Target, 2-amino-4-hydroxy-6-hydroxymethyldihydropteridine pyrophosphokinase from Bacteroidota (possibly one domain of a longer protein): MKDLVIGLGSNLGDRRENLNEAIRRMASFFGEPVRVSTFIETEPWGFESGNRFMNGAALFSVELVELVEGVELVEGVELVELVELVEGVELLKKLQGIEREMGRVRKVETEGYSDRIIDLDILFYGDMVYSSPELTIPHPHLHEREFVLKPLVEICPGRVHPVLKLTISDLIGLPAVG
Starting binder, a 73-residue minibinder: DEELEIIKKLPRELVEIQRDYLKKLEELKEKGLEEEYEKYLKEAEKHMRKLNKDIIRPIKKYLMDWFKENGKN

The target is an enzyme of folate biosynthesis. The binder sits against a helix running roughly from the target's Glu78 to Glu99, plus the loop before it, from Val65 to Val77. That surface has two personalities. Leucines and valines such as Leu79, Leu82, Val83, Leu85, Val86 and Val89 make a greasy stripe, while glutamates such as Glu78, Glu81 and Glu90 add negative charge around it. Smaller contributions come from Leu120, Asp121 and the stretch from Ser132 to Thr136.

The binder answers with two helices. In the starting design, helix 1 places Pro11, Leu14, Val15, Gln18, Tyr21 and Leu22 on the target, and helix 2 places Met48, Asn52, Ile56, Ile59, Lys60, Leu63, Trp66 and Phe67 there. No experiment stands behind any of this: the structures and the effects on binding are all computed, not measured. Each mutant below is compared with the working design, meaning the best one so far.

Q: Real talk, is Lys60Met bad news for binding?

A: No, it's neutral news: predicted binding stays about the same, and the working design is unchanged. Lys60 sits on the binder's helix 2, where it forms salt bridges with the target's Glu78 and Glu81 and lies against Leu82 and Leu85. Met60 gives up both salt bridges but keeps its contact with Glu81, Leu82 and Leu85. A plausible reading is that a greasy side chain suits the leucines well enough to offset the lost charge pairing.

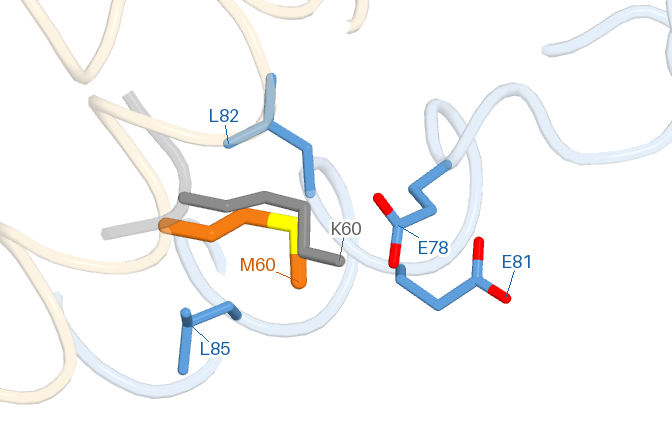
Close-up of Lys60Met, with the old side chain in gray, the new one in orange and the target's Glu78, Glu81, Leu82 and Leu85 in blue. Each close-up shows one of several predicted models, with close polar atoms joined by dashes; the text goes by what most predictions agree on, which may be fewer bonds.

Q: Is Lys60Arg plus Asn70Asp an upgrade over the working design for binding?

A: No, it's a downgrade in the predictions, so the working design stays. Arg60 keeps the lysine's packing and its salt bridge with the target's Glu78, but loses the one with Glu81. Near the end of helix 2, Asn70 uses its backbone to hydrogen-bond the target's Gln96; Asp70 shows a salt bridge with Lys93 instead. Nearby, the binder's Phe67 loses Leu85 and its Lys68 loses Glu134. The missing salt bridge at 60 is a weak explanation, since Met60 loses both at no predicted cost. The pair can't be untangled further.

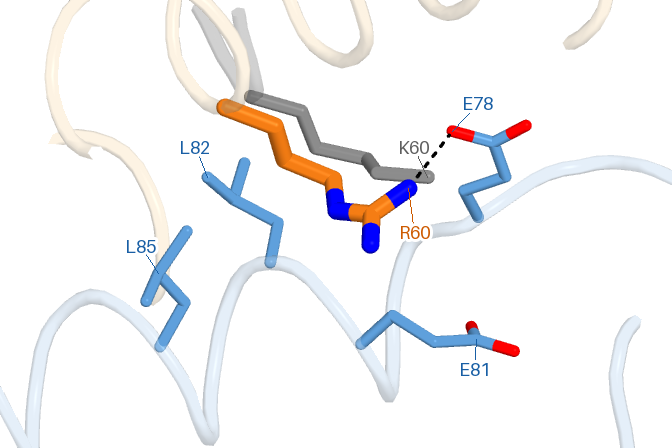
Close-up of Lys60Arg beside the target's Glu78, Glu81, Leu82 and Leu85.

Q: What does Glu45Tyr together with Lys72Arg do to binding?

A: It weakens predicted binding, and the working design carries on without it. Glu45, early in helix 2, rests on the target's Val74; Tyr45 moves over to Leu73. In the tail, Lys72 offers only a backbone-to-backbone hydrogen bond with Glu134. Arg72 keeps that and adds plenty: a salt bridge with Glu99, packing on Leu92 and a side-chain hydrogen bond to the backbone of Leu120, though it also sits near the like-charged Arg104 and Arg106. Meanwhile, the binder's Gln18 loses its hydrogen bonds to the target's loop. The new tail contacts evidently don't rescue the pair, but this mutant alone can't say which mutation does the harm.

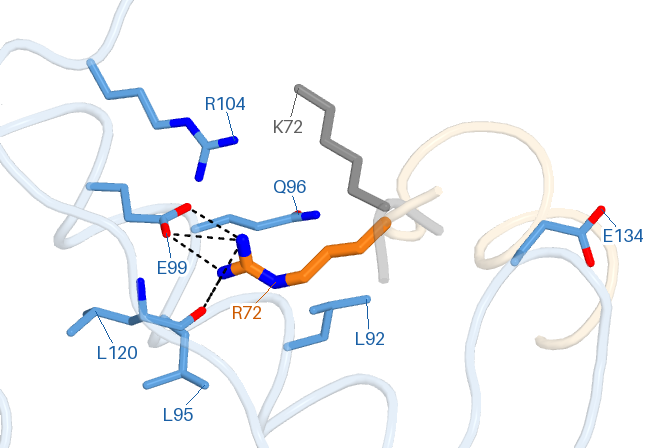
Close-up of Lys72Arg near the target's Leu92, Glu99, Arg104, Leu120 and Glu134.

Q: How does the Glu45Tyr mutant stack up against the working design on binding?

A: Behind it, by prediction, so the working design holds its place. This is the position 45 mutation on its own, and it is unfavorable without any help from position 72. The contacts don't explain why: Glu45 packs on the target's Val74, and so does Tyr45. The bulkier aromatic ring may simply fit less comfortably at this edge of the interface, but that is a guess.

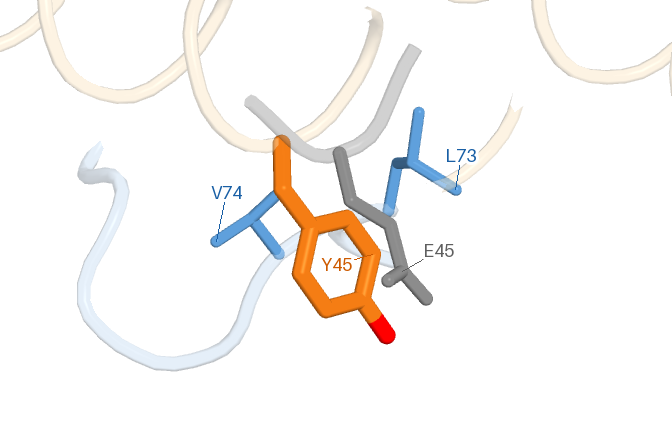
Close-up of Glu45Tyr beside the target's Leu73 and Val74.

Q: Should I expect Leu33Lys plus Phe67Leu to boost binding?

A: Yes, a boost is likely according to the model, and this mutant becomes the working design. Residue 33 lies in the loop between the binder's helices and has no steady contact with the target, as leucine or as lysine. Phe67, near the end of helix 2, spreads across Leu85, Gly88, Val89, Leu92 and Leu135. The smaller Leu67 keeps Val89 and Leu135 and picks up Glu134. That is a shorter contact list, so the gain isn't explained by added contacts. Perhaps a compact greasy side chain fits better here, but the two mutations arrive together and neither can claim the credit.

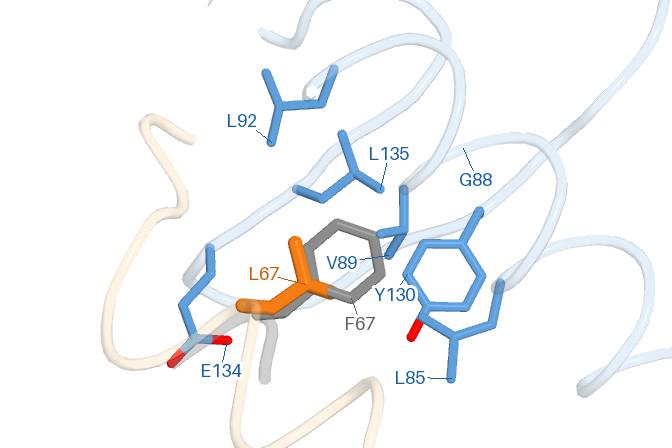
Close-up of Phe67Leu among the target's Leu85, Val89, Leu92, Glu134 and Leu135.

Q: Tell me what Arg12Tyr with Trp66Tyr does to affinity for the target.

A: It leaves predicted affinity about unchanged, and the working design stays put. On helix 1, Arg12 touches the target's Val65; Tyr12 keeps that, reaches Val83 and Val86, and forms a hydrogen bond with Glu87. On helix 2, Trp66 packs on Val89 and Lys93, while the smaller Tyr66 keeps only Val89. One reading is that gains at 12 are cancelled by losses at 66, but no mutant here tests them separately.

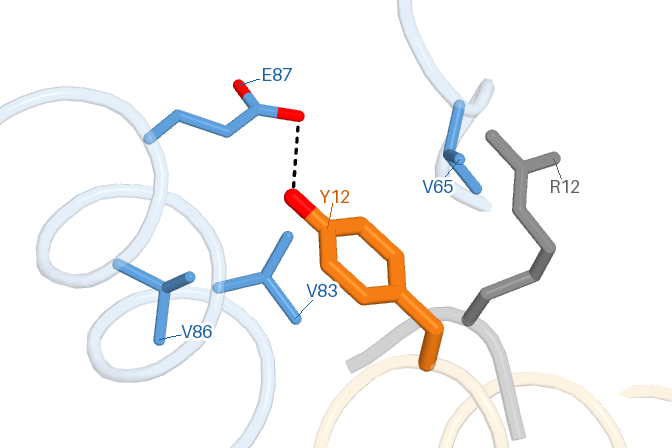
Close-up of Arg12Tyr near the target's Val65, Val83, Val86 and Glu87.

Q: Real talk, is Asn52Tyr plus Met64Tyr bad news for binding?

A: Yes, predicted binding suffers, and the working design is kept. Asn52 sits in the first half of helix 2, where its side chain hydrogen-bonds the backbone of the target's Gly76 and Glu78 and packs on Val77. Tyr52 has none of those contacts and leans on Glu75 and Glu78 instead. Met64 makes only marginal contact with Leu85, which Tyr64 touches more firmly. The binder's Arg57 also loses its salt bridge with Glu78. Swapping a small polar side chain for a large ring at 52 is a likely contributor, though position 64 changes too.

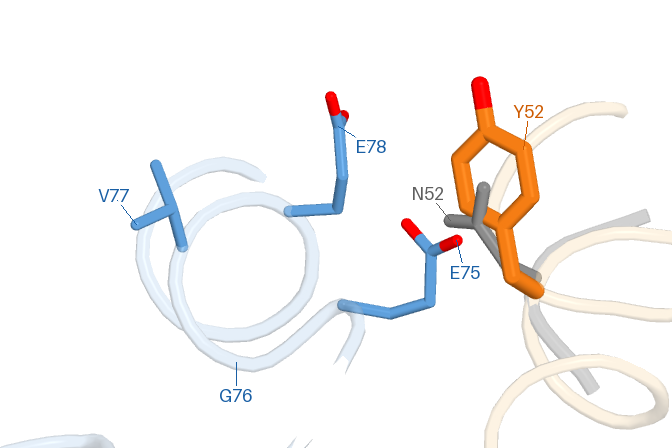
Close-up of Asn52Tyr beside the target's Glu75, Gly76, Val77 and Glu78.

Q: Should I expect Arg19Val to boost binding?

A: No, expect no real change; the working design remains as it is. Arg19 is on helix 1, with its side chain hydrogen-bonded to the backbone of the target's Glu66 and resting on Val68. Val19 is too short to do much of that and only grazes Val68. Since losing the hydrogen bond costs nothing noticeable in the prediction, this contact is probably a minor one.

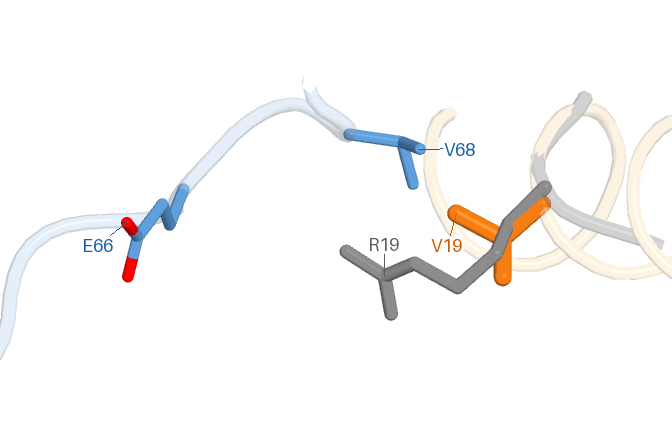
Close-up of Arg19Val near the target's Glu66 and Val68.

Q: Tell me what Ile56Leu does to affinity for the target.

A: It lowers predicted affinity, so the working design is unchanged. Ile56 is central to helix 2, tucked against the target's Glu78, Leu79 and Leu82. Leu56 keeps both leucines but loses Glu78. Around it, the binder's Val15 drops Val65, Arg57 drops its salt bridge with Glu78, and Lys60 drops Leu85. The two side chains match in size and greasiness, so the difference presumably lies in their shape, which suggests a snug fit at this spot.

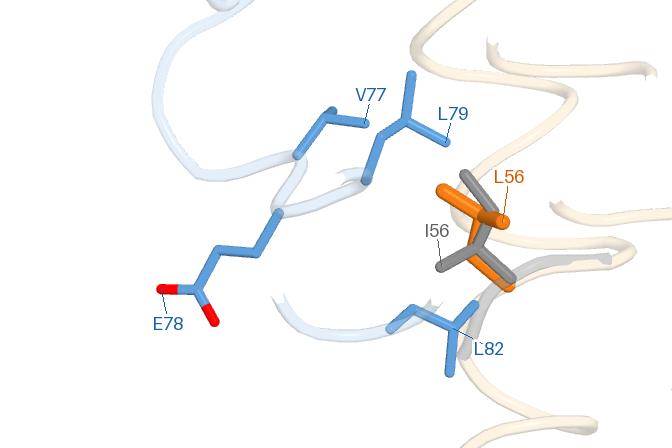
Close-up of Ile56Leu among the target's Val77, Glu78, Leu79 and Leu82.

Q: Is Gln18Asn plus Asn52Arg an upgrade over the working design for binding?

A: No, the prediction calls it a downgrade, and the working design stays. On helix 1, the side chain of Gln18 hydrogen-bonds the backbone of the target's Val71 and Leu73 and packs on Leu73 and Leu79. The shorter Asn18 is left with Leu79 alone. On helix 2, Arg52 trades Asn52's hydrogen bonds to the backbone of Gly76 and Glu78 for salt bridges with Glu75 and Glu78. Those new charge pairs don't make up the difference. Position 52 looks suspect, as Tyr52 also appears in a weaker mutant, but both times it has a partner.

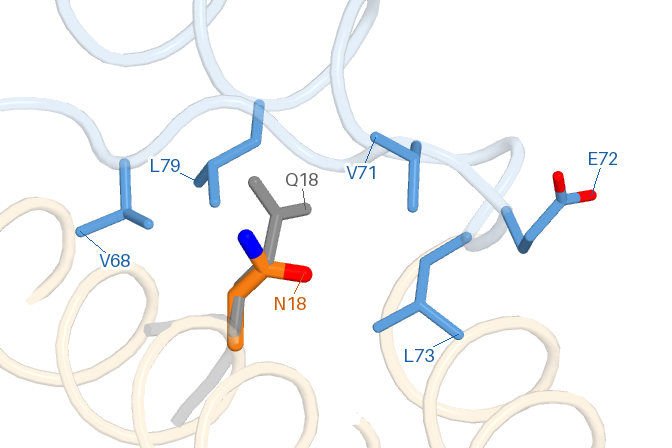
Close-up of Gln18Asn near the target's Val71, Leu73 and Leu79.

Q: What does Gln18Ala do to binding?

A: It strengthens predicted binding, and the mutant becomes the working design. Ala18 gives up the glutamine's hydrogen bonds to the backbone of Val71 and Leu73, along with its packing on Leu73 and Leu79, and settles against the target's Val71. On paper that looks like a loss. The likely reason it isn't one is that a small, nonpolar side chain suits this greasy patch and leaves no polar group to satisfy.

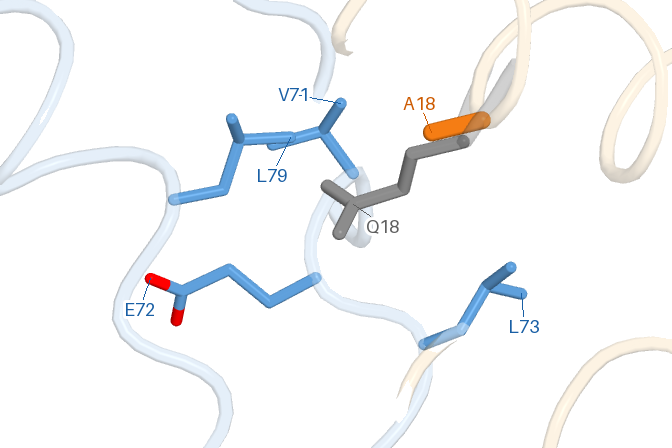
Close-up of Gln18Ala near the target's Val71, Leu73 and Leu79.

Q: How does the Arg19Lys mutant stack up against the working design on binding?

A: Roughly level, in the model's view, so the working design doesn't change. Arg19's side chain hydrogen-bonds the backbone of the target's Glu66; Lys19 loses that bond and lies against Val68. As with Val19, the missing hydrogen bond makes no clear difference. Position 19 appears tolerant, whether the side chain is charged or greasy.

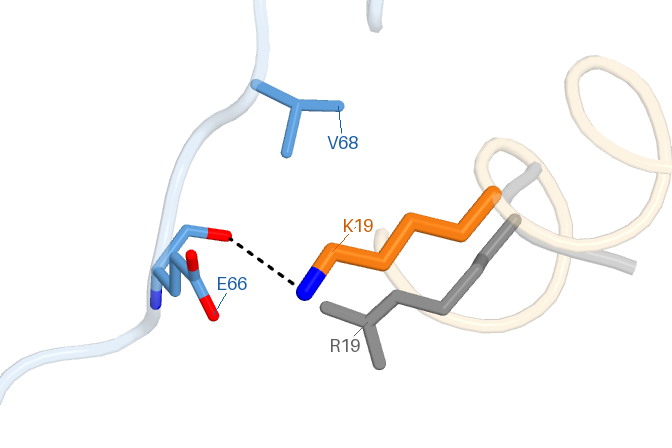
Close-up of Arg19Lys near the target's Glu66 and Val68.

Q: Should I expect Lys8Arg to boost binding?

A: No, expect predicted binding to hold steady, with the working design left alone. Lys8 is near the start of helix 1 and packs on the target's Glu90. Arg8 does the same. Both side chains are long and positively charged, which suits a glutamate neighbor, so it is reasonable that the model sees little to choose between them.

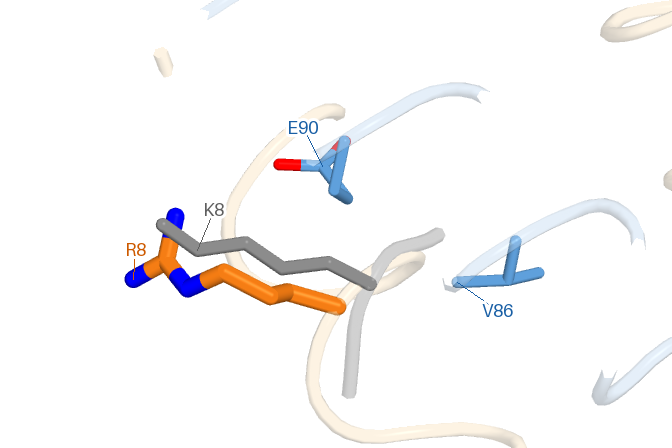
Close-up of Lys8Arg beside the target's Val86 and Glu90.

Q: Tell me what Pro11Arg with Ile59Asp does to affinity for the target.

A: It lowers predicted affinity by a large margin, and the working design stays. Pro11, on helix 1, packs on the target's Val83 and Val86; Ile59, on helix 2, packs on Leu82. With both replaced, the model can no longer place the binder reliably, so there are no new contacts worth reading. Putting charged side chains against a greasy stripe is the probable cause, though the two mutations can't be weighed separately.

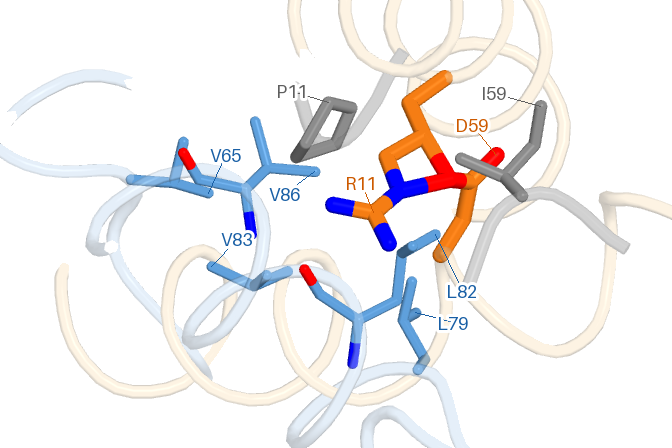
Close-up of Pro11Arg and Ile59Asp, with the mutant laid onto the earlier design's pose, near the target's Leu82, Val83 and Val86.

Q: How does the Leu4Lys mutant stack up against the working design on binding?

A: Behind it, the model predicts, so the working design remains. Leu4, at the start of helix 1, packs on the target's Lys93. Lys4 has no lasting contact there, plausibly because two positive charges have little reason to sit together. Further along the binder, Pro11 loses Val83, Ala18 loses Val71 and Tyr21 loses Leu73. Glu45 gains hydrogen bonds to the backbone of Val74 and Glu75, but that isn't enough compensation.

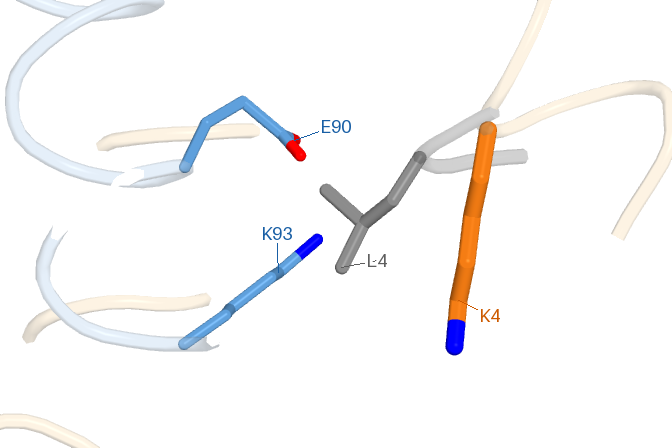
Close-up of Leu4Lys near the target's Glu90 and Lys93.

Q: Is Ile56Asp an upgrade over the working design for binding?

A: No, it's a severe downgrade in the predictions, and the working design is kept. Ile56 packs on the target's Glu78, Leu79 and Leu82. Asp56 loses all of that and ends up near Glu78, negative beside negative. The whole pose shifts, and the binder's Pro11, Arg12 and Leu14 lose contacts on helix 1. A charged side chain in a greasy pocket, next to a like charge, is a natural explanation.

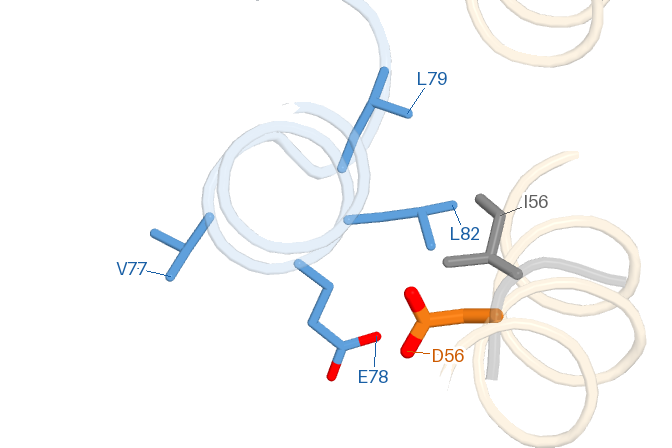
Close-up of Ile56Asp among the target's Val77, Glu78, Leu79 and Leu82.

Q: Real talk, is Leu4Phe bad news for binding?

A: No, good news: predicted binding rises, and this mutant becomes the working design. Leu4 reaches only the target's Lys93, whereas Phe4 packs on Val89, Glu90 and Lys93. The larger aromatic side chain probably helps by covering more of the surface at this end of the helix.

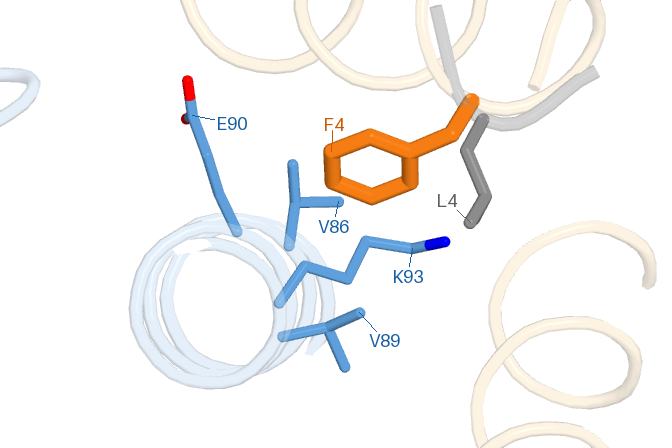
Close-up of Leu4Phe near the target's Val86, Val89, Glu90 and Lys93.

That last mutant is the best design overall. It carries Leu4Phe, Gln18Ala, Leu33Lys and Phe67Leu, and it is predicted to bind far better than the starting binder.

Final design: DEEFEIIKKLPRELVEIARDYLKKLEELKEKGKEEEYEKYLKEAEKHMRKLNKDIIRPIKKYLMDWLKENGKN

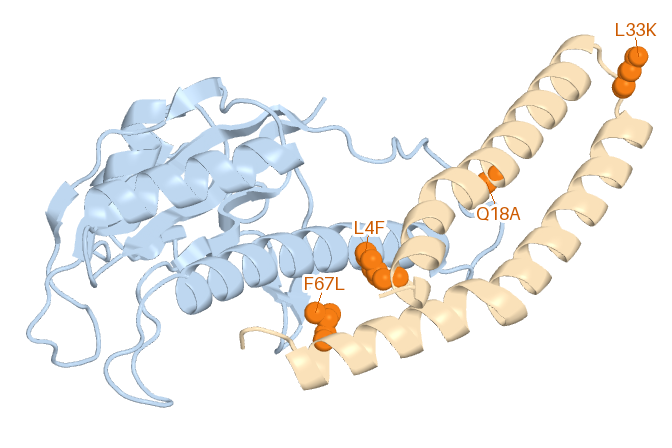
The whole final complex, with the target in pale blue, the binder in pale orange and the side chains that differ from the start shown as orange spheres.

Q: So what does this target want from a binder?

A: Above all, the predictions favor a greasy core that meets the stripe from Leu79 to Val89. Binder position 56 is the clearest case: isoleucine is preferred, leucine is weaker and aspartate is far worse. Positions 11 and 59 also face the stripe, and charging both at once is predicted to be ruinous, though neither is tested alone.

At the edges, size matters in both directions. Position 4 favors a large aromatic side chain over leucine, and leucine over lysine. Position 18 favors small, nonpolar alanine over glutamine. Leucine at 67 belongs to a better mutant, but it arrives with Leu33Lys, so its own share is unknown. Tyrosine at 45 is best avoided.

Charge helps around the rim more than in the middle. Lysine or arginine at 8 suits Glu90 equally well. At 60, lysine pairs with Glu78 and Glu81, yet methionine does as well, so those salt bridges look optional. Position 19 accepts arginine, lysine or valine. Asparagine at 52, which hydrogen-bonds the target's backbone, seems worth keeping, though both of its replacements are tried only alongside other mutations.

The broader lesson is that a longer contact list doesn't guarantee a better prediction. Here the model favors side chains that match the greasy stripe in size and character, and it penalizes charge placed against it.